Binder Design Against a RelE/ParE Family Toxin

The target is a RelE/ParE family toxin from a type II toxin-antitoxin system of Alphaproteobacteria. Its binding site is mostly helical, mixing nonpolar and acidic side chains, and also includes a short stretch of strand.

Target sequence: MIKRYEVVLDAEAEAQLEDLFMYIAQDASIEVAERFTDAIVEQCEALSHFPNRGTPRDDIQPGLRTIAFRRAVTIAYAVDEDRVEVLGIFYRGRDYESLLN

Starting minibinder, 93 residues: RRIRKDLLPVYIFNYLQKYHPEAFEILKEMAQILAKAIRNEEFTEEEQRRVEELRERLAEVARRLGYSDRDIERLLDAGLEIAEIMVKAERER

Structure prediction before any mutation:
Amino acid sequence: MIKRYEVVLDAEAEAQLEDLFMYIAQDASIEVAERFTDAIVEQCEALSHFPNRGTPRDDIQPGLRTIAFRRAVTIAYAVDEDRVEVLGIFYRGRDYESLLN
Amino acid sequence: RRIRKDLLPVYIFNYLQKYHPEAFEILKEMAQILAKAIRNEEFTEEEQRRVEELRERLAEVARRLGYSDRDIERLLDAGLEIAEIMVKAERER
């Protein structure tokens, strides 16, 4: 039986996703920002199945796992009993990487 | 609780609030009228007329700000989505 997890974003991850939306909306367009952030949300939602597929990063923090999306985005999360908690969404793409502040 | 695709309309709303307050105030009023209509299960002729006026004003403001026609259409559609989010949030409290 394939177990299904509830996927939630914690407050820091939501803030990071919104910051990314703001950055892309100013740099390109609202359409591009929405499509890119929607794709990230879809990747997060996909963690509802087989969330242990991500790379363990216990070297950073016990229980941490990461997955990459389009080489530019790292989704950091933890797997709990019935949930996946997305802890951070980090953008390291070269196309939009100039200043984070 | 769960990740919701409705986060994206809120990001648009917050983006306008931060960078384009004139457009934000128009979108906010549109969303408030639509939320009331959803709650009441009634969309009066006066509310319909006001929403159409606000849609025209938002499009005009967005065009002056340099938004593409496609972005303008997205902003116009966001009003209903924000209204639905507002009502859903009230019902889930």

The binder meets this site mainly through its N-terminal loop and its first and fourth helices. All structures and outcomes here are predicted by a structural model, so they are plausible but untested by experiment. Each design is made from the current lead, initially the starting sequence, and compared with it.

Design 1. Binder Ile3, in the N-terminal loop, rests against target Leu9, Val41, Cys44 and Glu45. What does the swap I3V do?

Prediction: It scores about level with the current lead and is not kept. Val3 retains those contacts, adds target Val7 and Val8, and forms a backbone hydrogen bond with Val7. Either branched side chain seems to fit.

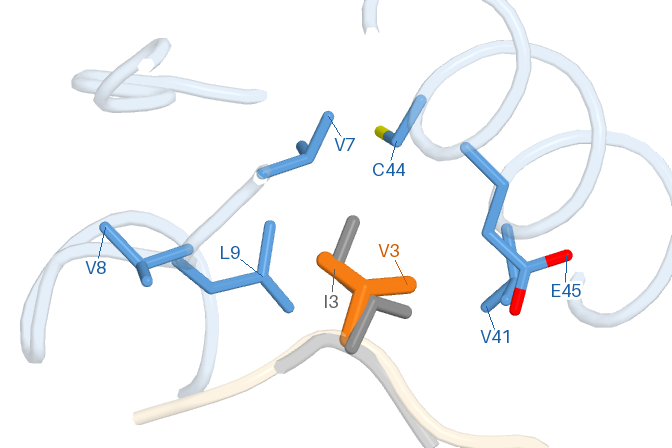
I3V near target Val7, Leu9, Val41 and Cys44, with the old side chain gray, the new one orange and target residues blue. These views use one predicted model apiece and draw its polar contacts as dashes; the description keeps to bonds found in a majority of the models.

Design 2. In binder helix 1, Tyr11 lies against target Leu17, Glu18 and Phe21 and hydrogen-bonds to the backbone of target Glu14. Binder Asn14 hydrogen-bonds to Glu18. How does Y11I/N14I fare?

Prediction: The pair is predicted to diminish binding greatly, and no reliable bound arrangement emerges. Losing the ring, the hydrogen bonds or both could be responsible.

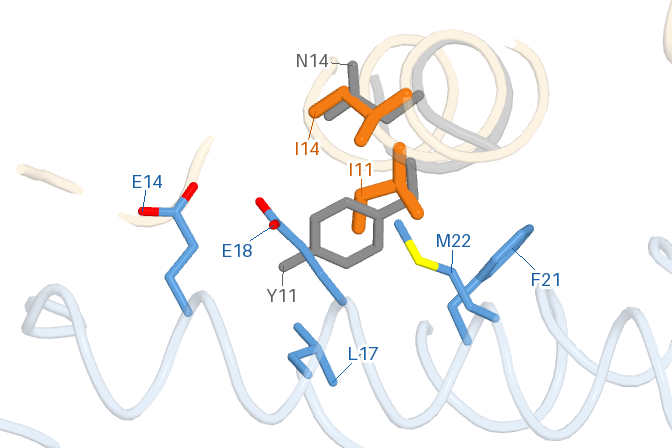
Y11I/N14I with target Glu14, Leu17, Glu18 and Phe21.

Design 3. Binder Asp71, in helix 4, touches target Ile30 and hydrogen-bonds to the backbone of target Glu31, close to that residue's negative charge. What follows from D71K?

Prediction: The calculation disfavors it. Lys71 only grazes target Ser29 and Glu31, and binder Leu75 loses contact with Ile30. Lysine cannot accept the backbone hydrogen bond, which probably matters more than relieving charge repulsion.

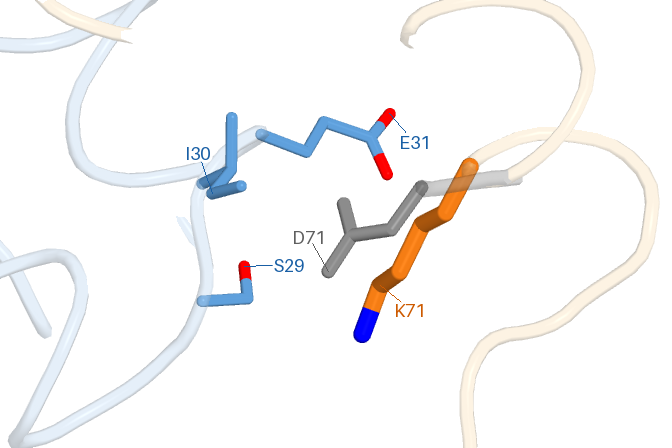
D71K beside target Ser29, Ile30 and Glu31.

Design 4. Y11F removes the hydroxyl through which binder Tyr11 bonds to the backbone of target Glu14. How does the design compare?

Prediction: It is expected to be a stronger binder and becomes the current lead. Phe11 gives up the hydrogen bond but still lies against target Leu17, Glu18 and Phe21. Perhaps that bond did not repay the cost of taking the hydroxyl out of water.

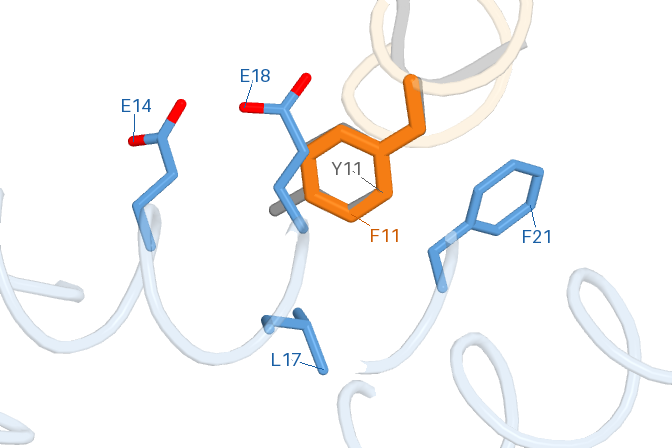
Y11F among target Glu14, Leu17, Glu18 and Phe21.

Design 5. Binder Asp71 still contacts target Ile30 and bonds to the backbone of Glu31. What happens with D71R?

Prediction: This design scores below the current lead. Arg71 leans on target Ser29 and Glu31, but the hydrogen bond disappears, as does the contact between binder Leu75 and target Ile30. As with lysine, a long positive side chain seems a poor substitute for a short hydrogen-bond acceptor.

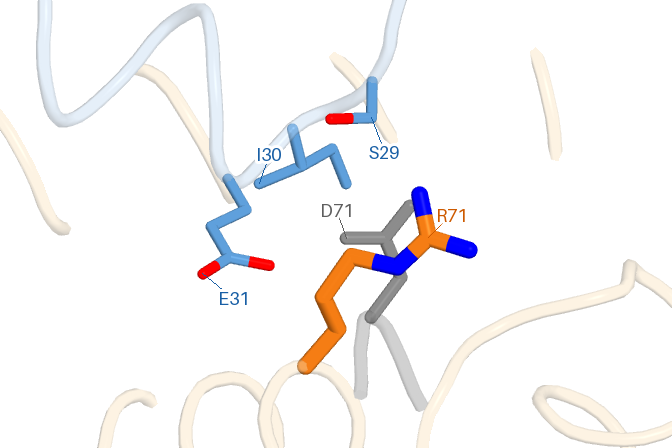
D71R beside target Ser29, Ile30 and Glu31.

Design 6. Binder Phe11 touches target Leu17, Glu18 and Phe21, while binder Arg70, in helix 4, forms a salt bridge with target Glu31. What is the effect of F11Y/R70K?

Prediction: A weaker binder is expected. Lys70 keeps the salt bridge, Tyr11 keeps the ring's contacts, and both Tyr11 and binder Leu8 reach target Thr37. Given design 4, the restored hydroxyl is a likely cause, although R70K may contribute.

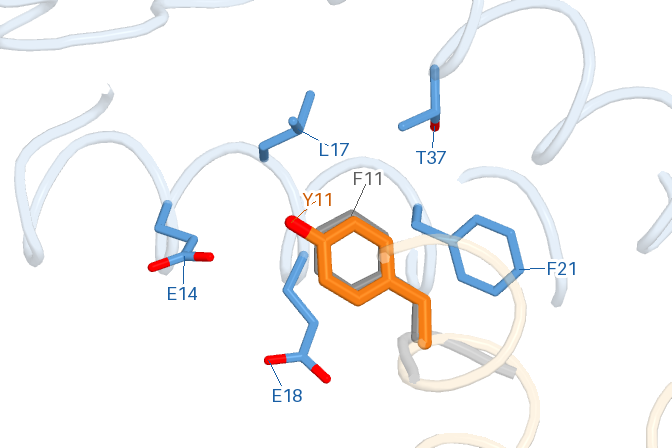
F11Y with target Leu17, Glu18, Phe21 and Thr37.

Design 7. Binder Tyr15, in helix 1, spans target Phe21, Met22, Ala25, Gln26 and Ile30 and hydrogen-bonds to Gln26. How does Y15Q compare?

Prediction: It scores far below the current lead, and the binder cannot be placed with confidence. Glutamine can form hydrogen bonds, but probably cannot cover this largely nonpolar surface as a ring does.

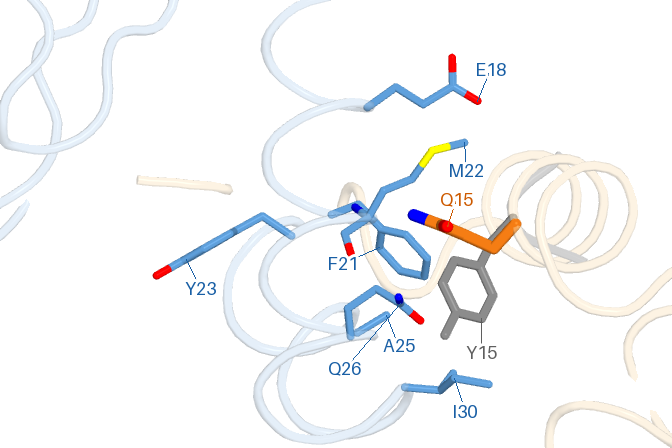
Y15Q, laid onto the earlier design's pose, near target Phe21, Met22, Ala25, Gln26 and Ile30.

Design 8. Binder Ile12, also in helix 1, nestles against target Phe21 and Ile30. What does I12R do?

Prediction: The swap is strongly disfavored by the calculation, which yields no dependable complex. A long, charged side chain is presumably hard to accommodate against these hydrophobic residues.

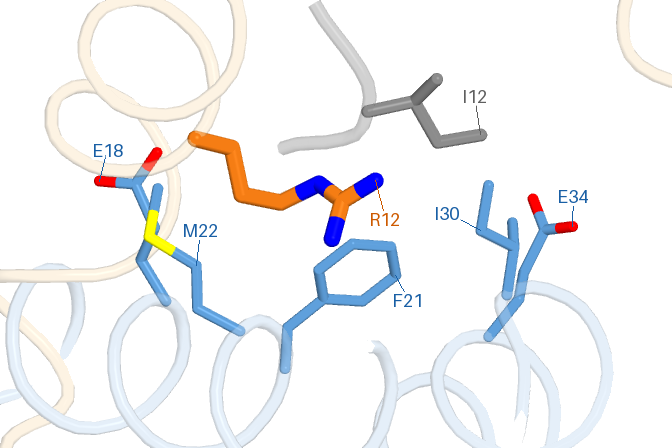
I12R, laid onto the earlier design's pose, near target Phe21 and Ile30.

Design 9. At the binder's N-terminus, Arg1 forms a salt bridge with target Glu6. What comes of R1M?

Prediction: Computed binding is essentially unchanged, and the current lead stays. Met1 loses the bridge and merely brushes target Glu45, suggesting that this charge pair at the chain's end contributes little.

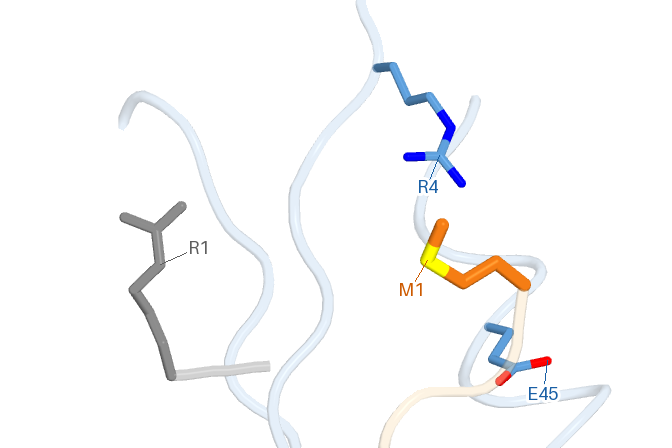
R1M near target Arg4 and Glu45, with the old binder laid onto the new pose.

Design 10. Binder Phe11 sits against target Leu17, Glu18 and Phe21, and binder Arg70 pairs with target Glu31. How does F11K/R70K fare?

Prediction: This is expected to be a much weaker binder, with no trustworthy position on the target. Lys11 probably suits Leu17 and Phe21 poorly despite the glutamates nearby, though neither swap is tested alone.

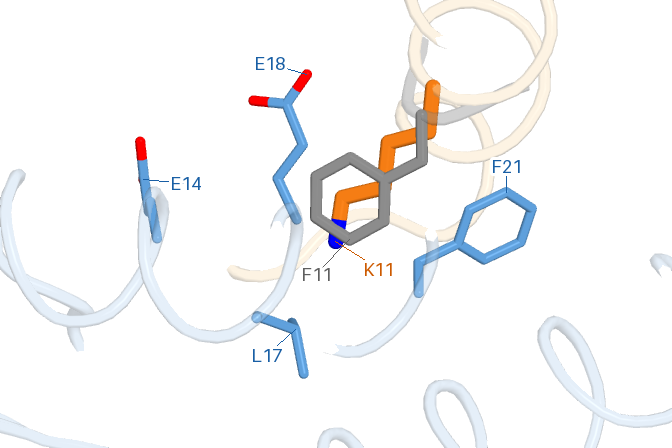
F11K with target Glu14, Leu17, Glu18 and Phe21.

Design 11. Binder Leu8, early in helix 1, contacts target Glu34 and Asp38. What is the effect of L8P?

Prediction: The calculation has no clear preference, so leucine stays. Pro8 touches only Glu34, while binder Asp71 gains a hydrogen bond to the backbone of target Ile30. Proline often disrupts helices, but may be tolerated this near the start of one.

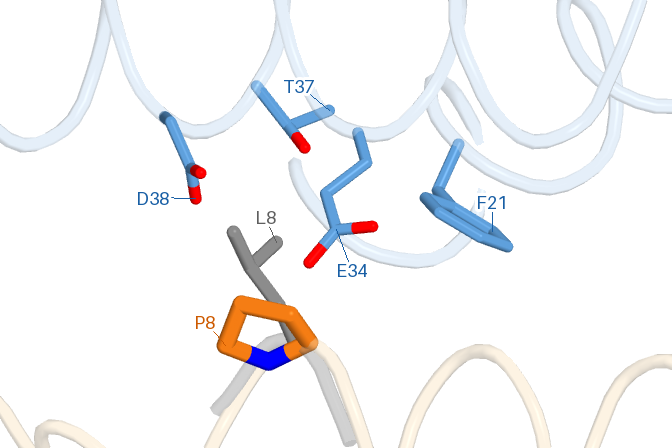
L8P near target Glu34, Thr37 and Asp38.

Design 12. Binder Tyr67, in the loop before helix 4, rests on target Ile30. What follows from Y67F?

Prediction: The swap is predicted to boost binding and joins Y11F in the current lead. Phe67 still meets Ile30, and binder Asp71 gains a hydrogen bond to that residue's backbone. A less polar ring may suit Ile30 better; the same new bond came with no clear gain in design 11.

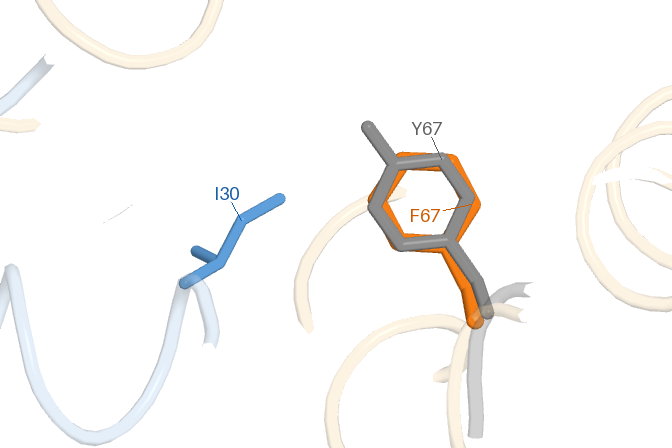
Y67F beside target Ile30.

Design 13. Binder Arg2, in the N-terminal loop, makes a salt bridge with target Glu14. How does R2V compare?

Prediction: It scores about the same and is not carried forward. Val2 trades the bridge for contact with target Glu6, hinting that this end of the binder can settle in several comparable ways.

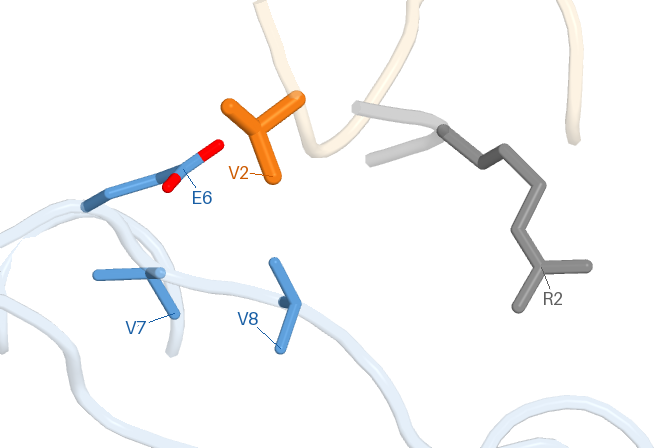
R2V near target Glu6, Val7 and Val8, with the old binder laid onto the new pose.

Design 14. The ring of binder Phe11 contacts target Leu17, Glu18 and Phe21. What happens with F11M?

Prediction: Methionine is predicted to diminish binding. It reaches the same residues, and binder Asn14 now presses against target Glu18, so the contacts alone do not explain the result. A flat, rigid ring may fit more snugly than a flexible chain.

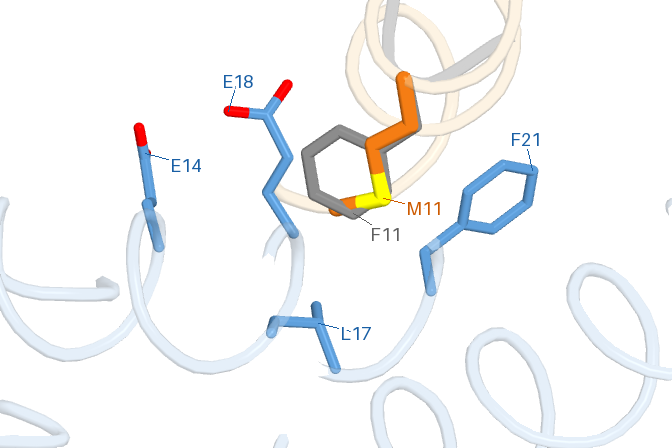
F11M among target Glu14, Leu17, Glu18 and Phe21.

Design 15. Binder Arg4, in the N-terminal loop, skims target Asp38, Val41, Glu42 and Glu45, while binder Ala78, in helix 4, has no consistent target contact. What does R4S/A78L do?

Prediction: The pair is favored by the calculation, and both swaps enter the current lead. Ser4 lightly touches Val41 and Glu45, and Leu78 makes no lasting target contact. Binder Arg1 and Ile3 gain backbone hydrogen bonds with target Leu9 and Val7, respectively, and Arg1 forms a salt bridge with target Glu14. Binder Tyr15 loses its hydrogen bond to target Gln26, and binder Leu75 its contact with target Ile30. Better pairing with the target strand may explain the gain, but neither swap can be credited alone.

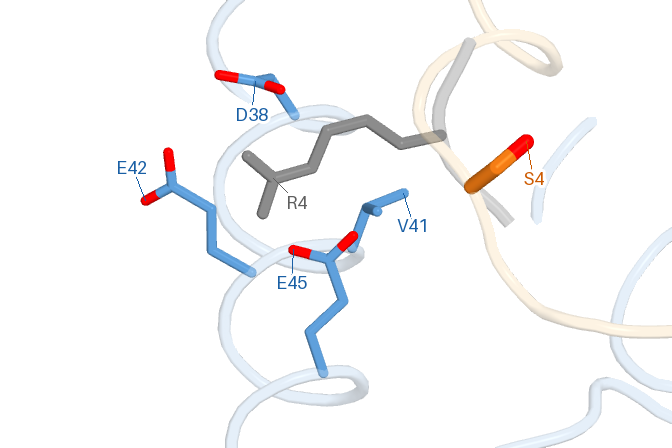
R4S near target Asp38, Val41, Glu42 and Glu45.

Design 16. Binder Phe11 meets target Leu17, Glu18 and Phe21, and binder Arg74, in helix 4, forms a salt bridge with target Glu34. How does F11K/R74H fare?

Prediction: It scores far below the current lead and gives no reliable bound structure. The resemblance to design 10 points to Lys11, although a mostly neutral histidine could also forfeit the salt bridge.

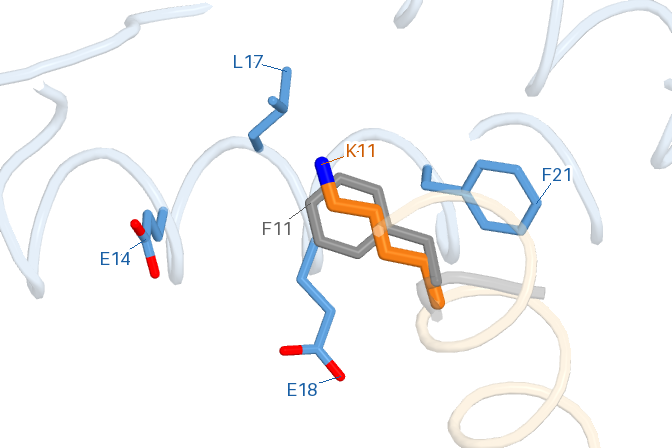
F11K beside target Glu14, Leu17, Glu18 and Phe21.

The best design overall is design 15, which carries R4S/Y11F/Y67F/A78L. It is expected to be a much stronger binder than the start, and its interface is predicted with confidence.

Final sequence: RRISKDLLPVFIFNYLQKYHPEAFEILKEMAQILAKAIRNEEFTEEEQRRVEELRERLAEVARRLGFSDRDIERLLDLGLEIAEIMVKAERER

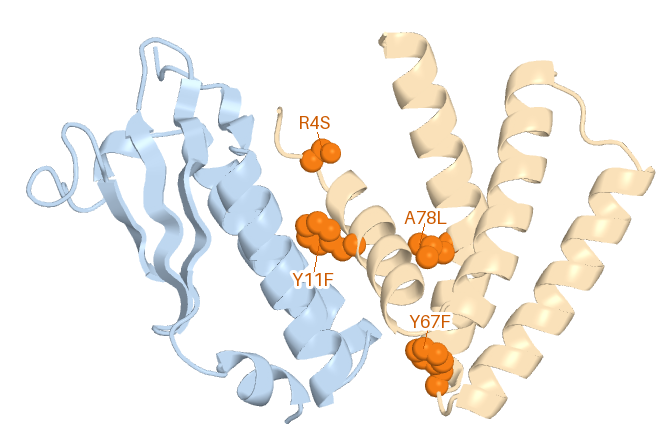
The final complex, with the target pale blue, the binder pale orange and side chains that differ from the start as orange spheres.

Against this target, the predictions favor nonpolar cover for target Leu17, Phe21 and Ile30. On the binder, that means phenylalanine at positions 11 and 67, a hydrophobic residue such as isoleucine at 12, and a broad ring such as tyrosine at 15. They also favor aspartate at 71, apparently because it accepts hydrogen bonds from the target backbone at Ile30 and Glu31.

Around this core, the modelled binder pairs its N-terminal backbone with the target strand, with isoleucine or valine fitting at position 3. Binder Asn14 and Tyr19 hydrogen-bond to target Glu18 and Gln26, and binder Lys5, Arg70 and Arg74 form salt bridges with the acidic rim, though none of these is tested alone. Binder positions 1, 2 and 8 tolerate the swaps tried, and Ser4 and Leu78 are favored as a pair.

The predictions argue against giving up the ring at binder position 11 or 15, putting a positive charge at 11 or 12, or reversing the charge at 71 simply because a target glutamate lies nearby.